Q: What is the target?
Target sequence: MGKSVIRADLAESIYQQIGLSRSESADIVATILEEVSLSLEKGETVKISSFGSFSVRSKSERIGRNPKTGQEVPITPRRVLSFRPSHILRDRLNDD
Starting nanobody sequence: QVQLVESGGGLVQAGGSLRLSCAASGSTSGIDIMGWYRQAPGKQRDFLAVIISGRFTYYADSVKGRFTISRDNAKNTAYLQMNSLKVEDTAVYYCAAGRLGSSSDPYWGQGTQVTVSS

Modelled complex:
Amino acid sequence: MGKSVIRADLAESIYQQIGLSRSESADIVATILEEVSLSLEKGETVKISSFGSFSVRSKSERIGRNPKTGQEVPITPRRVLSFRPSHILRDRLNDD
Amino acid sequence: QVQLVESGGGLVQAGGSLRLSCAASGSTSGIDIMGWYRQAPGKQRDFLAVIISGRFTYYADSVKGRFTISRDNAKNTAYLQMNSLKVEDTAVYYCAAGRLGSSSDPYWGQGTQVTVSS
């Protein structure tokens, strides 16, 4: 039931829209994903026009409390990825 | 319902430069692929460059380093900066535009002639 869009589906769309070889179309998809990944690894925001933006945020170390013992325990810091859709993408989702 | 109009073509001496423009008008919402192609007389249409989401670029090997594609999203206009032009670059240059994931055919411009004289 649940169909998922994979890299090959994106490459096929590029092939159909641009007319490059399927191999070249796959290279474009791979290049885009690698560039996005590398930018996010650096903590940079990735803004993709008419689509949205990916942001990386750091969550600070915090002190939690064990509800049984009352003992304080640290919550380690980590980075969190978030996505904010563009206005255009949100409108597309809600158009019939 | 999208129309593409190329401009900037003309006659130029070898070694010279030209900048082509492709203005998109009409129902342009969601256009995230714009590219440039060319066709010399008696030849097949050749891919030159594409810009995706106004950011990700890809070039044919034959023009890499000499041509640069860019896009002004506010104007819905793509550009092709052509430097170090050669006689072999003589062709009709076409702009194309499309949407990732669309089943619709891409949109094409009418073309602009570029002639490089020695």

A: It is the alpha subunit of integration host factor, a DNA-bending protein from Pseudomonadota. The structures and outcomes discussed here are all computed, not measured.

Q: Where does the nanobody sit?

A: On a largely hydrophobic face formed by two helices and a neighbouring strand. Numbering each chain sequentially, the binder's CDR3 runs along target Ser13, Ile14 and Gln17, its framework meets target Ile18 and Leu20, and its CDR2 reaches target Ile28, Ile32 and Ile48.

Q: R55Y with L100T: keep or toss?

A: Toss; predicted binding worsens. In the starting design, CDR2's Arg55 hydrogen-bonds to the backbone of target Lys47, and CDR3's Leu100 rests on target Ile14. The variant has no reliable pose. The smaller, more polar threonine may cover Ile14 poorly, but either substitution could be responsible.

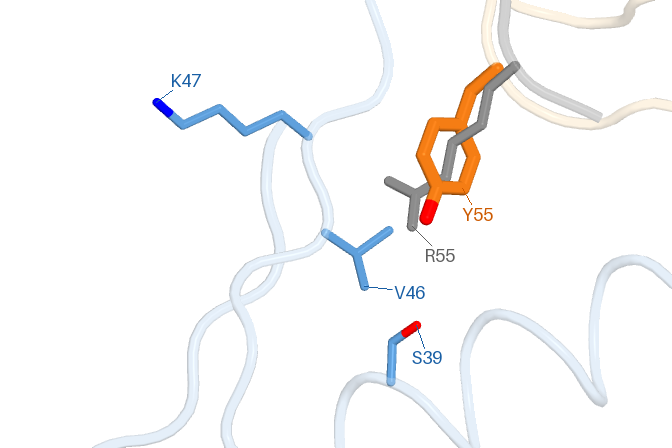
R55Y near target Ser39, Val46 and Lys47, with the old side chain gray, the new one orange and target residues blue. Throughout, dashed lines are the polar contacts of just the one model drawn; the discussion ignores those that don't recur across predictions.

Q: Is the V50L and G98Y variant expected to bind worse?

A: No, about equally. Leu50 in CDR2 touches target Ile18 as valine does, and Tyr98 in CDR3 adds a ring against it. However, binder Tyr37 loses its hydrogen bond and packing there, and binder Ile33 leaves target Gln17. Gains and losses may cancel, and the starting design remains the current lead.

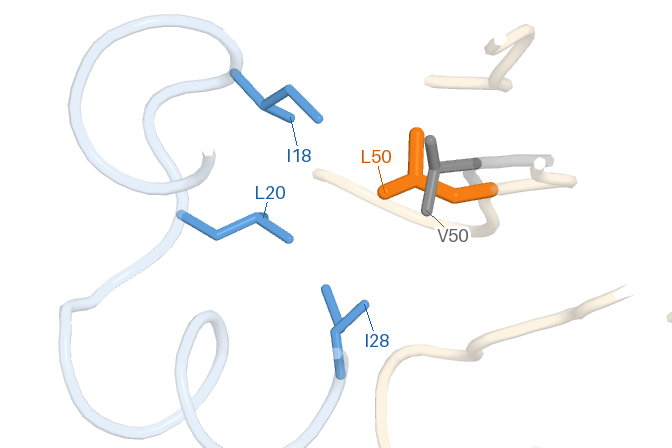
V50L beside target Ile18, Leu20 and Ile28.

Q: After S29R and S104Y, does the binder attach better?

A: No, it is predicted to attach about as before, so neither is kept. Arg29 in CDR1 forms a salt bridge with target Asp91, where serine has no lasting contact, yet brings no evident benefit. CDR3 position 104 bonds to target Gln17 through its backbone, which tyrosine also supplies.

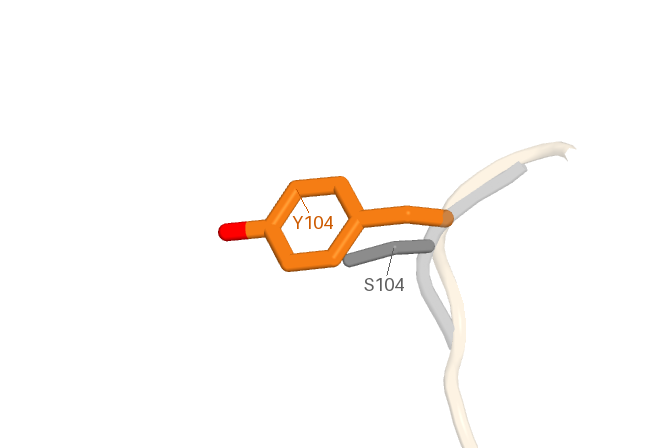
S104Y, with no target residue close enough to draw.

Q: What consequence do L100I, S102P and S104L have?

A: Predicted binding becomes weaker, with no dependable pose, and they are dropped. In the current lead, Leu100 covers target Ile14, while the backbones of Ser102 and Ser104 bond to target Gln17. Proline lacks an amide hydrogen and restricts the loop, making it a plausible but unproven culprit.

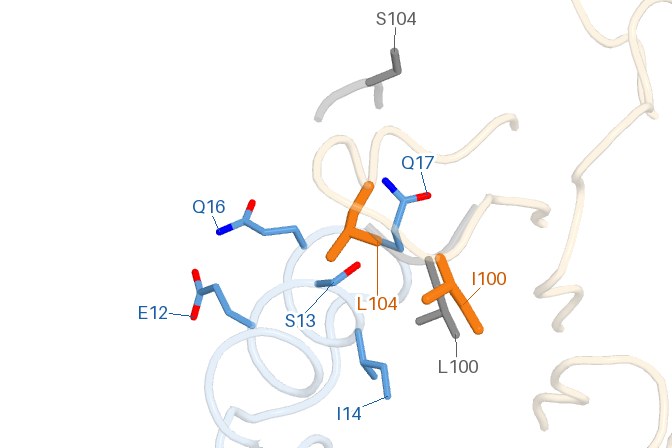
S104L and L100I laid onto the earlier design's pose, near target Ser13, Ile14, Gln16 and Gln17.

Q: For G30D with Y58F, which way does binding move?

A: Upward: predicted binding improves, and this becomes the current lead. CDR2's Tyr58 lies on target Leu20 and Ile28, whereas Phe58 lies on target Ile28, Thr31 and Ile32. Shedding the hydroxyl may let the ring settle onto this mostly nonpolar patch. The gain comes although binder Tyr37 and Ile52 lose packing and binder Arg99 nears the like-charged target Arg92. CDR1 position 30 has no stable contact either way, though an indirect contribution is possible.

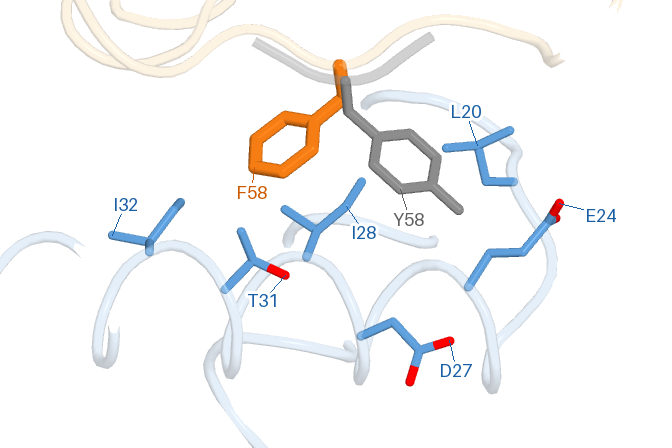
Y58F among target Leu20, Ile28, Thr31 and Ile32.

Q: R55P with F58D: keep or toss?

A: Toss; predicted binding worsens sharply, and no credible pose emerges. Aspartate would put a charge where Phe58 covers target Ile28 and Ile32, close to the acidic target Glu24 and Asp27. Proline removes the arginine that bonds to target Lys47 and may also distort CDR2.

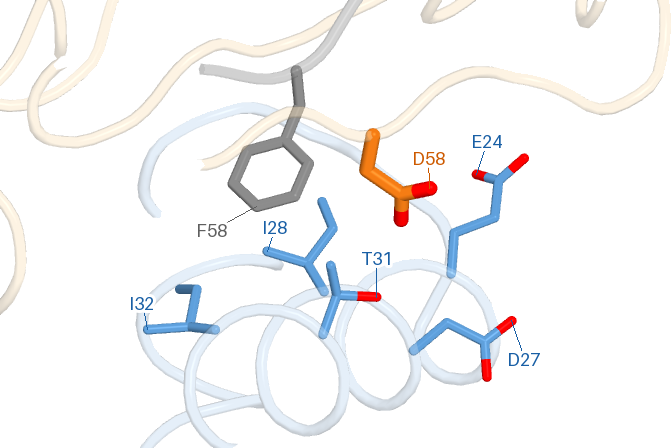
F58D near target Glu24, Asp27, Ile28 and Ile32.

Q: Is the F58L and P106N variant going to bind worse?

A: Yes, much worse in the prediction, which cannot place it reliably. Leucine is hydrophobic but lacks the flat ring that spans target Ile28, Thr31 and Ile32. CDR3's Pro106 only grazes target Gln16 and Gln17, though replacing it could change the loop's shape.

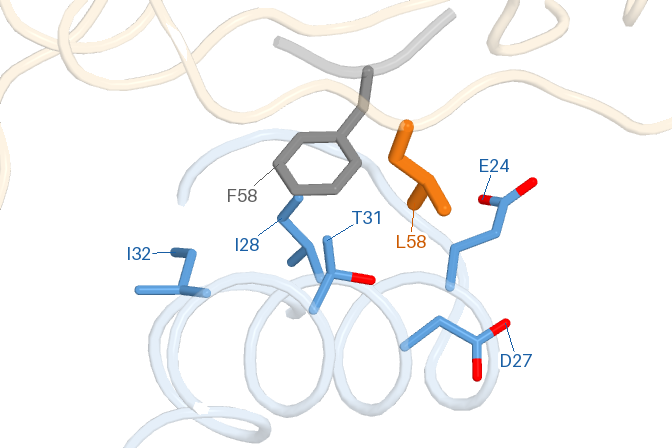
F58L beside target Ile28, Thr31 and Ile32.

Q: Does the binder attach better after S53G, F58T and P106S?

A: No, it is predicted to attach far less well, without a settled pose. Binder Ser53 and Pro106 merely brush the target, so the most obvious loss is the Phe58 ring, whose patch threonine is probably too short to cover. Looser loops could also contribute.

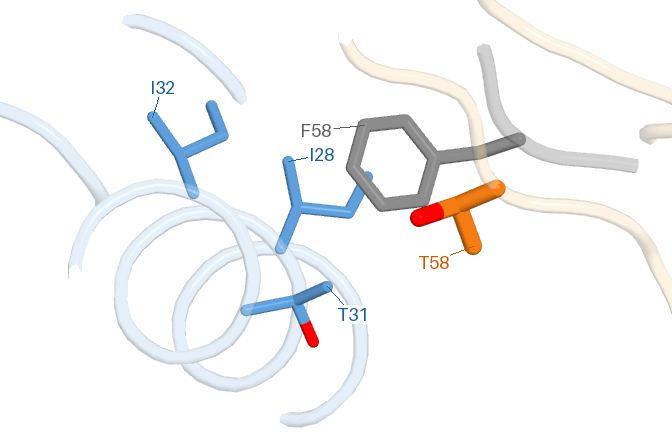
F58T facing target Ile28, Thr31 and Ile32.

Q: What do I52F, F58L and S102Y do to binding?

A: Predicted binding becomes much weaker, and the pose is uncertain. CDR2's Ile52 sits at the fringe of target Ile18, Ile28 and Ile32, and a ring there fails to rescue a variant lacking Phe58. Whether Tyr102 preserves the backbone bond to target Gln17 is unknown.

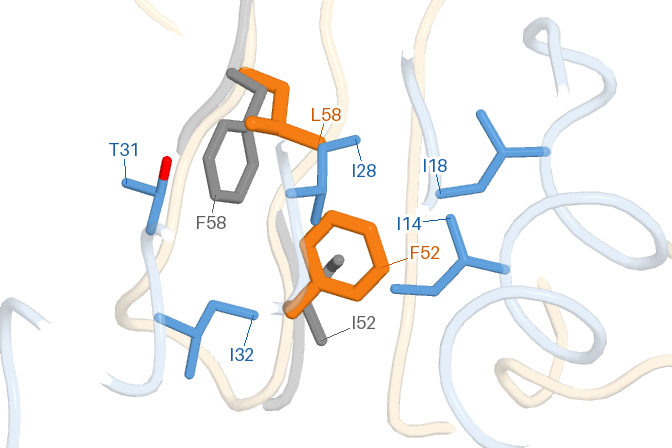
F58L and I52F laid onto the earlier design's pose, near target Ile18, Ile28, Thr31 and Ile32.

Q: For R55N, R99Q and S104Q, what is the direction of any change?

A: There is essentially none in the prediction, so the current lead stays. Asn55 gives up the hydrogen bond to target Lys47, suggesting that bond is dispensable. Gln99 removes the positive charge near target Arg92, which might offset the loss. Both new CDR3 glutamines retain the backbone bonds to target Gln17.

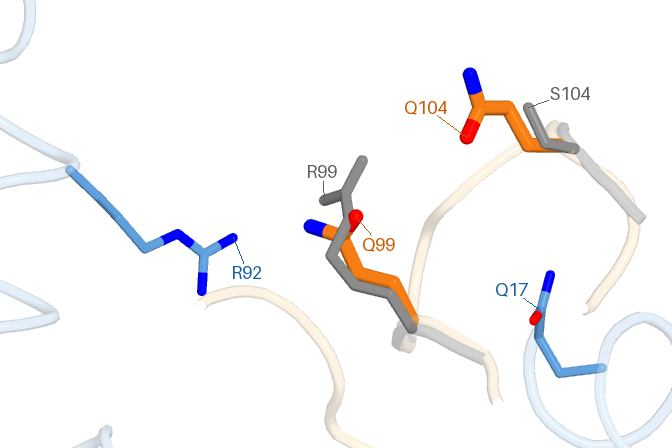
R99Q and S104Q with target Gln17 and Arg92.

Q: F58M with S102I: keep or toss?

A: Toss; predicted binding worsens greatly, leaving no trustworthy pose. Flexible methionine may be a poor replacement for a rigid ring on target Ile28, Thr31 and Ile32. Branched Ile102 could also disturb the backbone that bonds to target Gln17.

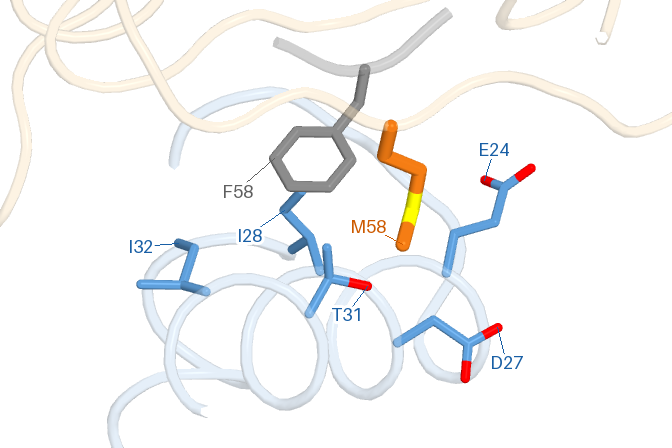
F58M near target Ile28, Thr31 and Ile32.

Q: Is the F56W and L100I variant expected to bind worse?

A: No, better, and it becomes the current lead. CDR2's Trp56 keeps phenylalanine's contacts with target Ile32, Val36 and Ile48 and adds a hydrogen bond to target Glu35. Its ring NH suits a hydrophobic patch with an acidic rim. Ile100 stays on target Ile14, and binder Ile52 regains target Ile32. The new bond is an appealing explanation, but the two substitutions share the credit.

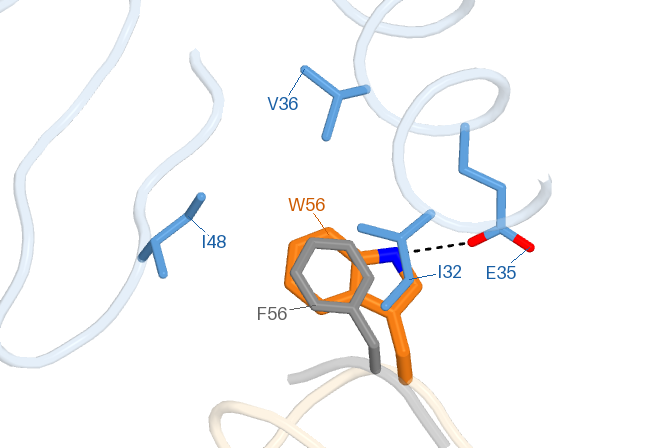
F56W among target Ile32, Glu35, Val36 and Ile48.

Q: After I52V and F58H, does the binder attach better?

A: No, it is predicted to attach much less well. Val52 still reaches target Ile32, but His58 leaves phenylalanine's patch for target Glu24. Binder Tyr37 gains packing on target Ile18, while binder Ile33 loses target Gln17. The smaller, polar ring probably suits the hydrophobic surface poorly.

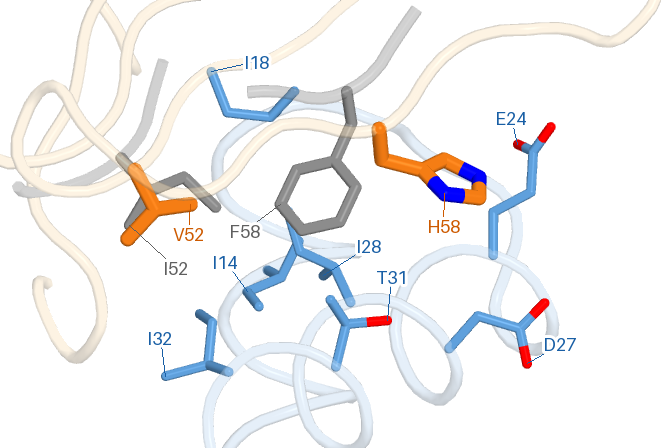
F58H and I52V near target Glu24, Ile28, Thr31 and Ile32.

Q: What consequence does D30G with F58H have?

A: Predicted binding becomes far weaker. His58 holds target Ile28 but loses Thr31 and Ile32, and binder Ile100 slips off target Ile14. Binder position 30 still has no lasting contact, so histidine, shared with the previous variant, is the likelier cause.

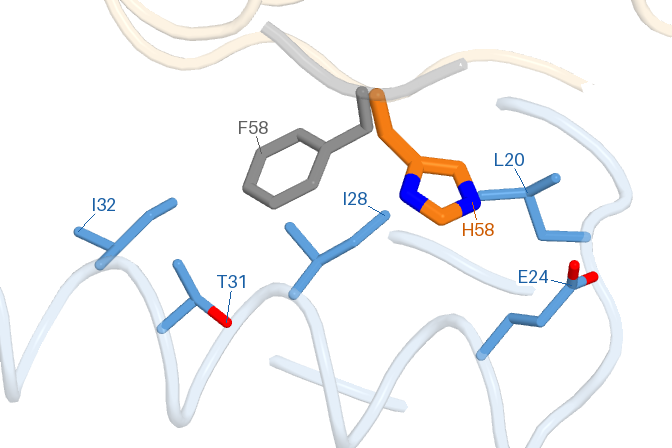
F58H beside target Glu24, Ile28, Thr31 and Ile32.

Q: For D32N, I52V and P106G, which way does binding move?

A: Upward: predicted binding improves, giving a new current lead. The substituted residues explain little directly. CDR1 position 32 has no steady contact before or after, Val52 keeps target Ile32, and Gly106 skims target Gln17 much as proline does. Elsewhere, binder Ile33 trades target Gln17 for Ile14, binder Ile100 gains target Leu10, and binder Ala96 meets target Ile18 as binder Phe47 and Val50 leave it. Glycine may let CDR3 resettle, but no substitution is isolated.

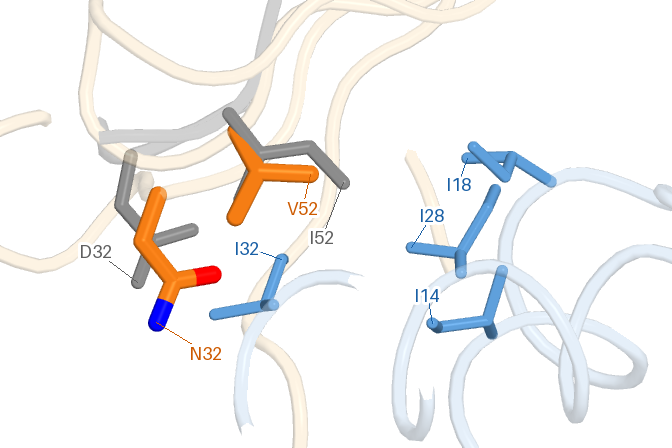
I52V and D32N with target Ile14, Ile18, Ile28 and Ile32.

Q: W56F with G106S: keep or toss?

A: Toss; predicted binding worsens substantially. Phe56 keeps the hydrophobic contacts but cannot hydrogen-bond to target Glu35. Ser106 and Ser104 gain bonds to target Gln17, yet binder Ala96 and Trp108 lose target Ile18, and binder Ile100 loses target Leu10. The added polar contacts seem not to repay these losses.

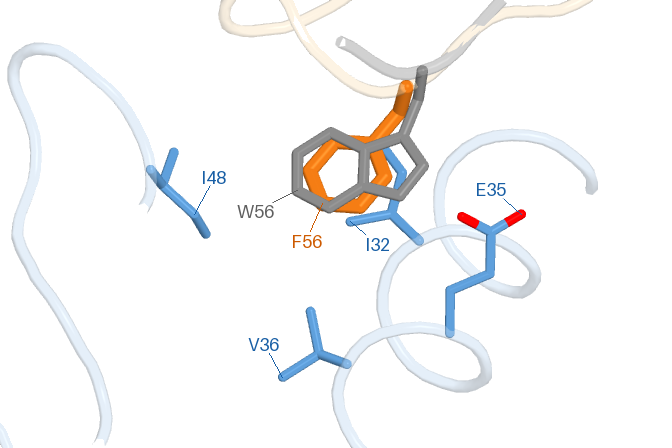
W56F among target Ile32, Glu35, Val36 and Ile48.

Q: Is the G98P and I100L variant going to bind worse?

A: Yes, far worse by prediction, with no convincing pose. Gly98 lies just beside target Gln17 and Ile18, where proline could force CDR3 out of shape. Leucine might not match Ile100's fit on target Leu10 and Ile14, but it works in earlier leads, so proline is the stronger suspect.

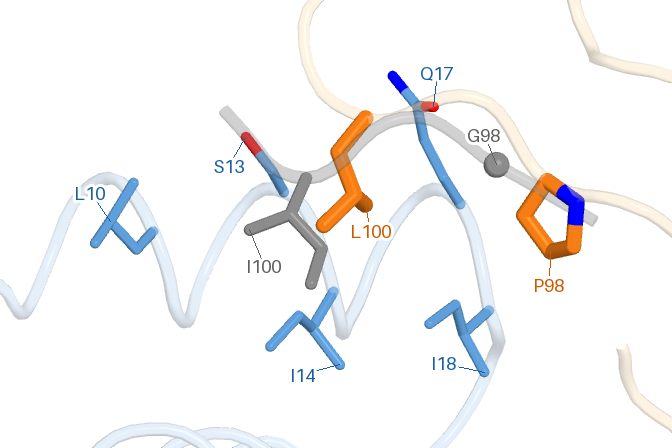
I100L and G98P near target Leu10, Ile14, Gln17 and Ile18.

Q: Does the binder attach better with S53G, A97P and G98N?

A: No, it is predicted to attach far less well and cannot be placed with confidence. All three original residues make only glancing contact: Ser53 with target Ile48, and Ala97 and Gly98 around target Ile18. Lost contacts therefore explain little, and a distorted CDR3 base is one possibility.

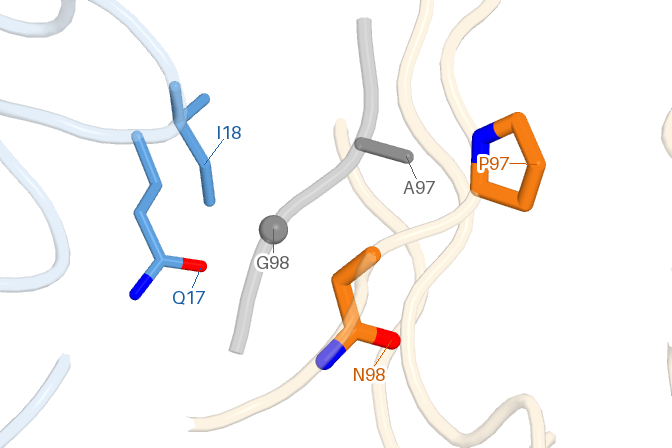
G98N and A97P beside target Gln17 and Ile18.

Q: What is the effect of F58H with I100L?

A: Predicted binding becomes much weaker, so the current lead stands. His58 touches target Glu24 and Ile28 but gives up Thr31 and Ile32, while Leu100 keeps target Ile14 and loses Leu10. Binder Ile33 loses its packing and Arg55 its hydrogen bond. New bonds from binder Ser29 and Tyr37 to target Ser50 and Leu20 evidently do not compensate.

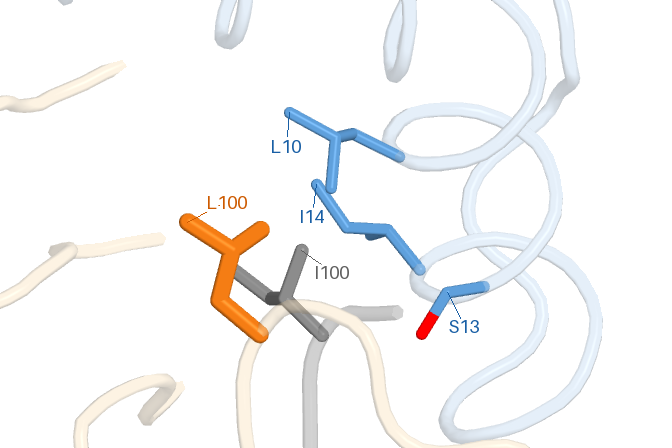
I100L near target Leu10, Ser13 and Ile14.

Q: Which design comes out best overall?

A: The one carrying G30D, D32N, I52V, F56W, Y58F, L100I and P106G. It is predicted to bind far better than the start, although its modelled interface is only moderately certain.
Final sequence: QVQLVESGGGLVQAGGSLRLSCAASGSTSDINIMGWYRQAPGKQRDFLAVIVSGRWTFYADSVKGRFTISRDNAKNTAYLQMNSLKVEDTAVYYCAAGRIGSSSDGYWGQGTQVTVSS

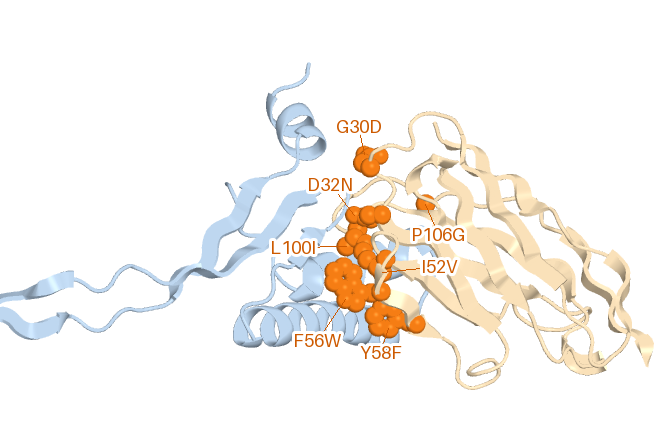
The whole final complex, with the target pale blue, the binder pale orange and side chains that differ from the start as orange spheres.

Q: What does this target want from a binder?

A: The predictions favor two aromatic residues in CDR2: Phe58 across target Ile28, Thr31 and Ile32, and Trp56 on target Ile32, Val36 and Ile48, with its NH bonded to Glu35. They also favor aliphatic side chains on the other helix, with binder Ile100 on target Leu10 and Ile14, and binder Ile33 on target Ile14 and Ile18. Framework Tyr37 and Trp108 also engage target Ile18.

CDR3 positions 99, 101 and 102 bond to target Ser13 and Gln17 through the backbone, so loop shape probably matters, and the best design has glycine at 106. Binder positions 29, 55, 99 and 104 accept some polar or bulky replacements without predicted gain.

Above all, the predictions argue against replacing Phe58 with charged, polar or aliphatic residues, and they also discourage new prolines in CDR2 or CDR3. Because every variant combines substitutions, these preferences rest on recurring patterns and contacts, and no single residue's effect is proven.